Interviewer: The target is a Clp protease N-terminal domain-containing protein from Gammaproteobacteria: MLRRLNPYCARAMEGAASLCQTRAHAEILPEHWLLKLLEQGEGDLTVLARRYEWDMDAIWQDLLNFLEKLPRSVRSRPQLSDSTQTLMQDAWLRASLAGEEQIRSIHLLMALVDRQSLVRCDGLWPLLTLGVS

The starting antibody Fv is: VH: DVQLQESGPSLVKPSQTLSLTCSVTGDSVSRGGWSWIRKFPGNRLEYMGYVRYKDRTHYNPSLKSRISITRDTSKNQYYLDLNSVTTEDTATYYCANNKGSYWGQGTLVTVSA VL: DIVLTQSPATLSVTPGNSVSLSCRASQSVEFFLHWYQQKSHESPRLLIKYADELVSGIPSRFRGRGRGTRFRLSINSVETEDFGMYFCQQRRFGPRTFGGGTKLEIK

Predicted complex (target, then binder):
Amino acid sequence: MLRRLNPYCARAMEGAASLCQTRAHAEILPEHWLLKLLEQGEGDLTVLARRYEWDMDAIWQDLLNFLEKLPRSVRSRPQLSDSTQTLMQDAWLRASLAGEEQIRSIHLLMALVDRQSLVRCDGLWPLLTLGVS
Amino acid sequence: DVQLQESGPSLVKPSQTLSLTCSVTGDSVSRGGWSWIRKFPGNRLEYMGYVRYKDRTHYNPSLKSRISITRDTSKNQYYLDLNSVTTEDTATYYCANNKGSYWGQGTLVTVSA
Amino acid sequence: DIVLTQSPATLSVTPGNSVSLSCRASQSVEFFLHWYQQKSHESPRLLIKYADELVSGIPSRFRGRGRGTRFRLSINSVETEDFGMYFCQQRRFGPRTFGGGTKLEIK
């Protein structure tokens, strides 16, 4: 499934894994991935943020505050959380049904809109849903 | 067509509370985020903080709980309260939306005995 | 706090020439950097958001570039209405901070 990510999503996932390792978080959550997608400032998510005038600073701060509260672990290598795996599977289904060969950040966003329980950062959703049809 | 306008006293005595109002037209303070910024003599800008939906606030730590930013959605206004002011709080105070695309005209507040 | 260092402090230019203003952050702010213009007796005016996104209604002679710790605002063919103060602002970390400003003045 990871090999299905486009370069933008894949770089963000690598950043999310690195962040988890630095912060001693046991699992890579969708929130880690979203933070890195926003940090990169490229791809479909950036296009949507500009078109729908998202308050990216507010989203960024909510994600940072959520991640700061996560418990620390002694694990040497973080694993994908069940939520992140489900997000990727849902996004791949959307990409595949649209006839695309790679998961783009729009597919991730749509999957999150459809299954909001995949994220725990509750301040996030009003901003993301304002940006999606 | 969004307009912001500051109102409040231009002179405040030391140790008192500075209270300012920002009146917003063309948008609702119930949406998005709403900020206070001040400009000291000498052209130094300081971001004071904001309030946003669900009354979430973020404050500059340098203001050490002296600051409170609140909103009243029925009046479409938001407020700055800065407690225990000193002469070092003399500045031009601006309200702005959190994105920084709309600013009030600014109001000079002097803190003097 | 993130310190933003703007240089030069003052930049004198003849209208029609091009200039470049610098903003350096004490640590990476990625692309979370805005540029503002402030003329005498006016409120700040947002020119560039998120390092390189030109705000609607701002002339295309303004261009932002940079990522991380080094940012530039370019003004191609300066016009007389461009003179005034220019501030960068980082928004990656709280508290948000401004640079000390660059004064653009007529030569």

Designer: All structures and binding outcomes here are computed predictions, not measurements.

Interviewer: Numbering sequentially along each chain, what does light-chain F32V+R91S do?

Designer: It ranks far worse than the start. Originally, F32 rests against target W60 and R91 forms a salt bridge with target D57. The candidate cannot be placed reliably, and losing either the ring or the charge could be responsible.

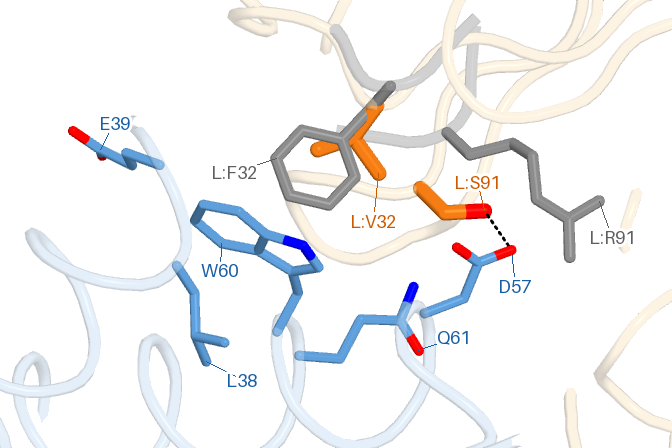
Light-chain F32V+R91S near target D57 and W60, with old side chains gray, new ones orange and target residues blue. In every panel, a dashed line is a polar contact in that particular model; a bond that most other predictions lack is treated as absent in the text.

Interviewer: What about heavy-chain G33L with light-chain F93T+R96D?

Designer: The predicted effect is strongly negative, with no dependable binding arrangement. G33 has no stable contact and F93 only grazes target Q61, but R96 pairs with target D57. Aspartate there plausibly turns attraction into repulsion.

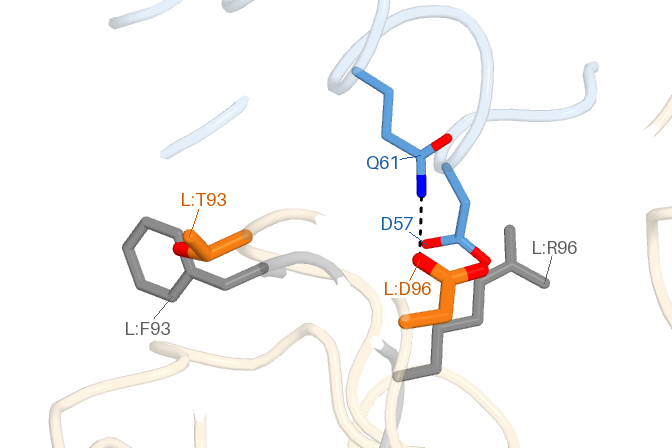
Light-chain F93T+R96D beside target D57 and Q61.

Interviewer: And light-chain E30L+F31Y?

Designer: This is a better predicted binder and becomes the reference. Leucine removes a negative charge beside target E39 and lies against both E39 and W60. F31 touches target L38, E39 and G41; tyrosine contacts G41 and M56 and hydrogen-bonds to the L38 backbone. Either change could supply the gain.

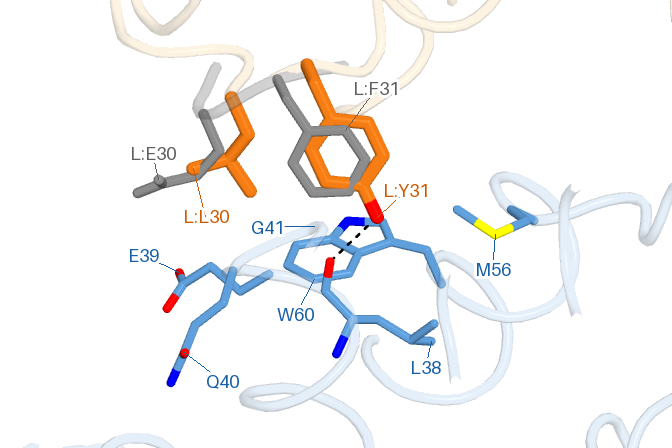
Light-chain E30L+F31Y among target L38, E39, G41, M56 and W60.

Interviewer: How does heavy-chain R52Q with light-chain Y31F+G94D compare?

Designer: It ranks worse. Glutamine gives up the salt bridge to target D62, while phenylalanine loses the bond to target L38 and the contact with M56. Position 94 skims target Q61 either way. New contacts from heavy-chain Y53 to target D122 and W125 apparently cannot compensate.

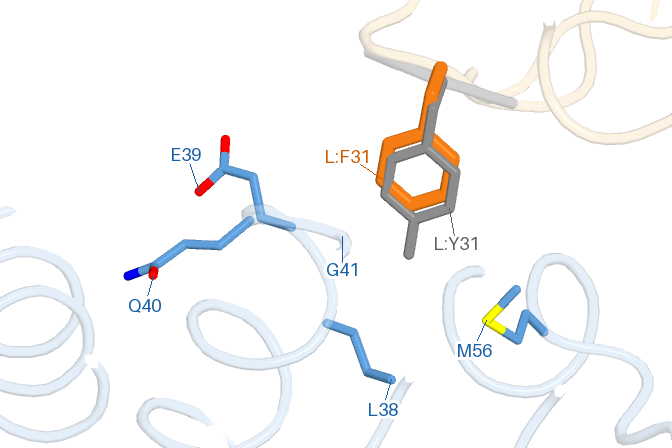
Light-chain Y31F near target L38, G41 and M56.

Interviewer: What happens with light-chain F32L+G94S?

Designer: It is expected to hurt badly, and its placement is uncertain. In the reference, F32 sits against target M56, D57 and W60, a surface leucine may cover poorly. G94 hardly reaches target Q61, though glycine's flexibility could matter to the loop.

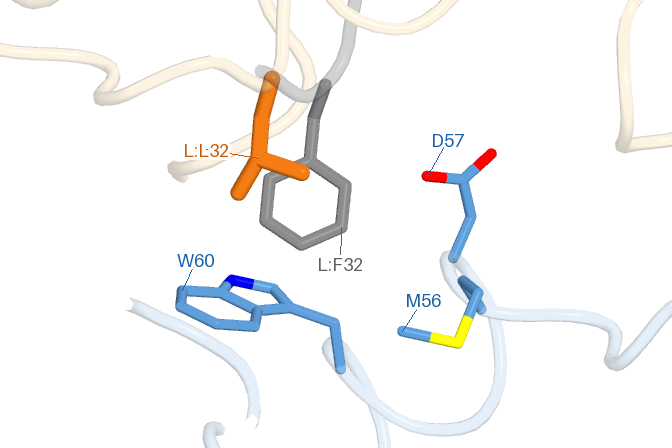
Light-chain F32L beside target M56, D57 and W60.

Interviewer: And light-chain Y31F+F32L?

Designer: That is a poorer predicted binder. Position 31 again keeps only target G41, while L32 merely brushes target M56 and loses D57 and W60. This suggests the broad ring at 32 fits better, although its contribution is not isolated.

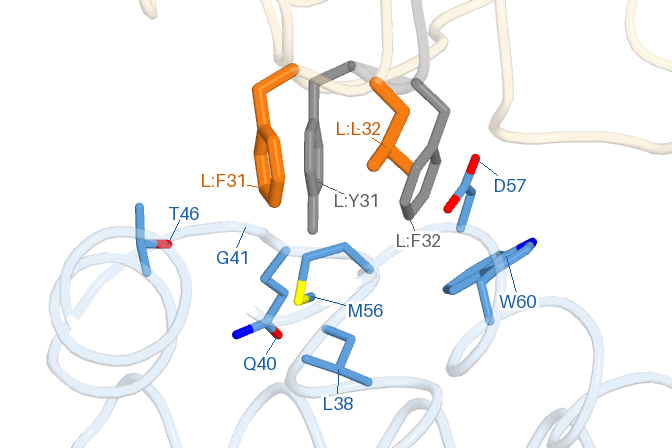
Light-chain Y31F+F32L with target L38, G41, M56, D57 and W60.

Interviewer: What of heavy-chain Y50D with light-chain R91Y?

Designer: The pair is predicted to weaken binding greatly, and no trustworthy complex emerges. Heavy-chain Y50 has only a glancing contact with target Q61. Tyrosine cannot reproduce R91's salt bridge to target D57, and both changes make the binder more negative, which probably suits this acidic site poorly.

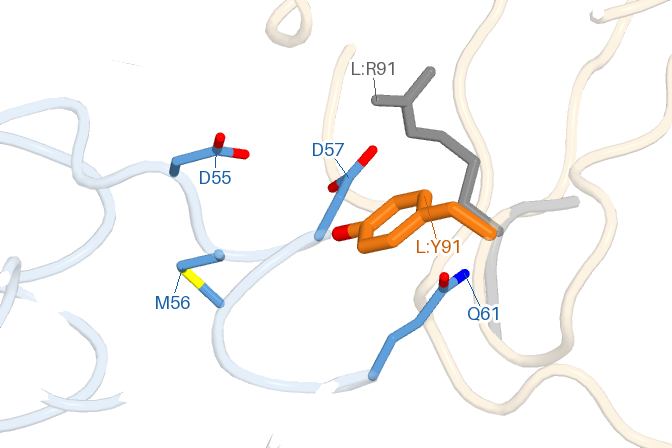
Light-chain R91Y near target D55, D57 and Q61.

Interviewer: How about heavy-chain R56G with light-chain F32L+D52Q?

Designer: It ranks far below the reference. There, R56 forms salt bridges with target D62 and D122, D52 pairs with target R50, and F32 covers the patch around target W60. Without a reliable model of the candidate, these possible losses cannot be separated.

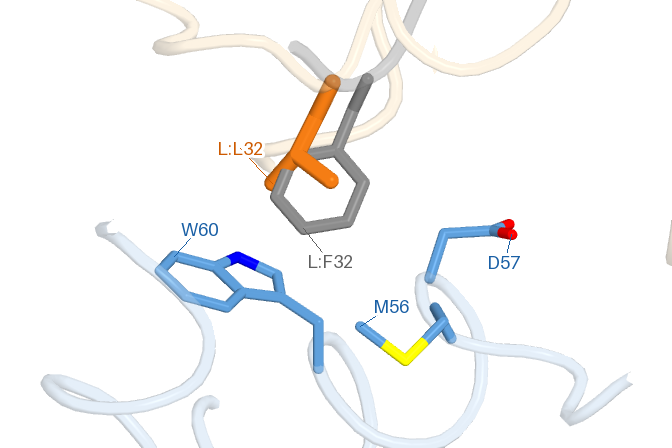
Light-chain F32L alongside target M56, D57 and W60.

Interviewer: And light-chain Y31F+Y50R+R91L?

Designer: The predicted effect is large and negative, leaving the new contacts unresolved. The changes remove the tyrosine bonded to target L38, the tyrosine bonded to target M56 and D57, and the arginine paired with D57. Positive charge at 50 does not rescue the combination, perhaps because geometry matters too.

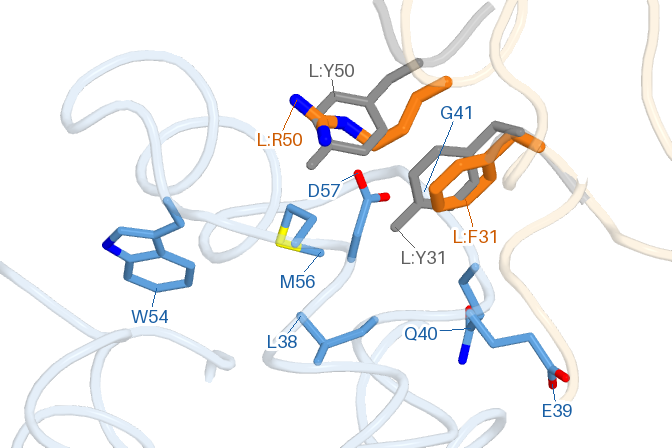
Light-chain Y31F+Y50R near target L38, M56 and D57.

Interviewer: What does heavy-chain R52K+N98R with light-chain D52T do?

Designer: It is predicted to strengthen binding and becomes the reference. N98's hydrogen bond to target D55 gives way to salt bridges with D55 and D57, plus contact with A58, a plausible source of the gain. K52 keeps the bridge to target D62. There are losses too: T52 releases target R50, heavy-chain R56 loses its bridge to target D62, and light-chain R92 loses its bonds to target E39 and W60.

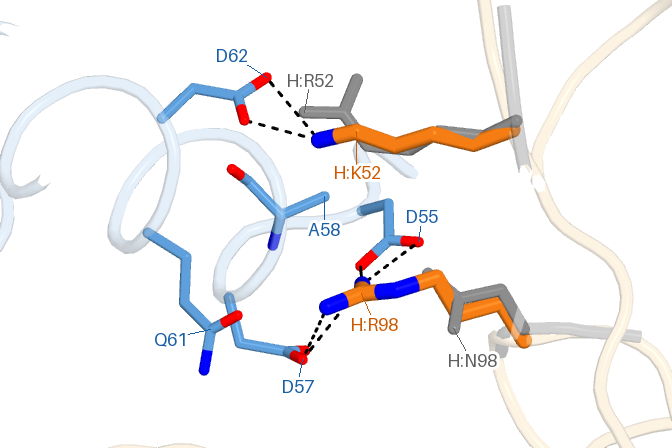
Heavy-chain R52K+N98R beside target D55, D57, A58 and D62.

Interviewer: How does heavy-chain K99E with light-chain L30V fare?

Designer: It is a much poorer predicted binder. K99 hydrogen-bonds to the backbone of target E53 and lies against D55; glutamate loses that bond and puts like charges together. The shorter valine loses target W60 and scarcely reaches E39. Both repulsion and looser packing may contribute.

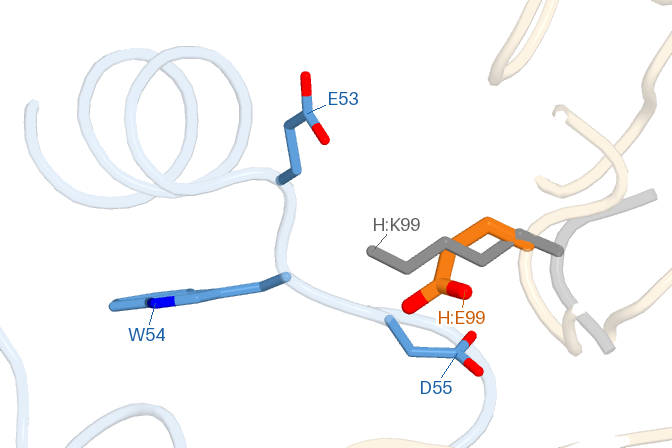
Heavy-chain K99E near target E53, W54 and D55.

Interviewer: And heavy-chain Y53R with light-chain F32Q+F93S?

Designer: This candidate ranks far worse and has no convincing placement. Y53 only grazes target D122, and F93 has no persistent contact. Putting a polar side chain where F32 meets target M56, D57 and W60 is therefore the likeliest problem, though that is an inference.

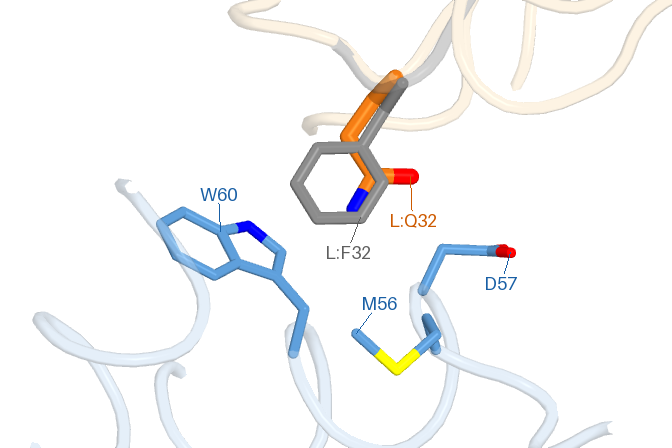
Light-chain F32Q, overlaid on the reference's pose, with target M56, D57 and W60.

Interviewer: What about heavy-chain R98Y with light-chain R92A?

Designer: It is expected to help, and both changes enter the reference. Y98 lies against target D55, D57 and A58 without arginine's salt bridges. R92 makes only marginal contacts by now, whereas A92 bonds to target W60 through its own backbone. Hydrogen bonds also appear from heavy-chain Y53 to target D62 and from light-chain H34 to target D57. Meanwhile, light-chain R96 loses its bridge to D57, and light-chain F32 keeps only target W60. The gain may reflect this wider resettling.

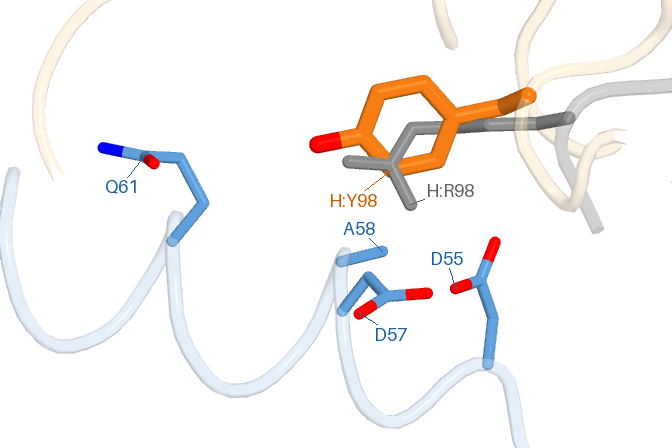
Heavy-chain R98Y beside target D55, D57 and A58.

Interviewer: And heavy-chain K99H with light-chain L30Y+Y50N?

Designer: Binding is predicted to weaken sharply. N50 loses the tyrosine's packing and hydrogen bonds with target M56 and D57, probably the main cost. H99 trades the backbone bond to target E53 for a bond to D55, and Y30 adds one to target E39, but these apparently fall short.

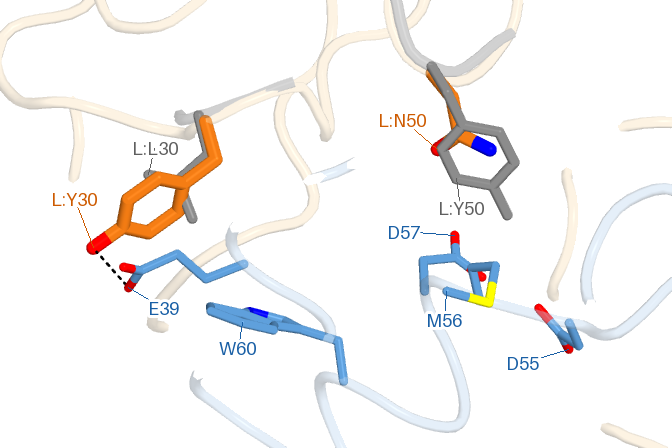
Light-chain L30Y+Y50N near target E39, M56, D57 and W60.

Interviewer: Which design ranks best overall?

Designer: The one carrying heavy-chain R52K+N98Y and light-chain E30L+F31Y+D52T+R92A. It ranks far better than the start and has a confidently modelled interface: VH: DVQLQESGPSLVKPSQTLSLTCSVTGDSVSRGGWSWIRKFPGNRLEYMGYVKYKDRTHYNPSLKSRISITRDTSKNQYYLDLNSVTTEDTATYYCANYKGSYWGQGTLVTVSA VL: DIVLTQSPATLSVTPGNSVSLSCRASQSVLYFLHWYQQKSHESPRLLIKYATELVSGIPSRFRGRGRGTRFRLSINSVETEDFGMYFCQQRAFGPRTFGGGTKLEIK

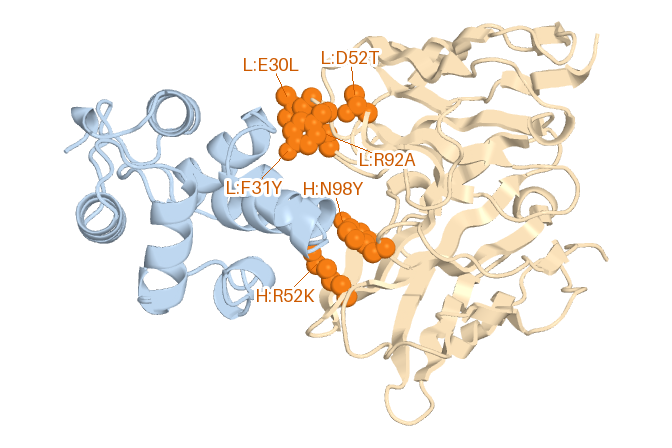
The final complex, with the target pale blue, the binder pale orange and side chains that differ from the start as orange spheres.

Interviewer: What does this target want from a binder?

Designer: The predictions favor aromatic and hydrophobic side chains around target L38, M56 and W60. On the light chain, that means leucine at 30, phenylalanine at 32, and tyrosines at 31 and 50, which also hydrogen-bond to the target backbone. Target D57 is a hub, met by light-chain H34, Y50 and R91 and heavy-chain Y98.

They also favor complementary charges: heavy-chain K52 at target D62, heavy-chain K54 and R56 at target D122, heavy-chain K99 near target D55, and light-chain E53 at target R50. Some salt bridges are dispensable, as at heavy-chain 98 and light-chain 52 and 92.

Because the changes come in groups, individual preferences remain inferences. Still, the predictions argue against placing acids beside target E39, D55 or D57, removing the rings at light-chain 32 and 50, or giving up the charge at light-chain 91.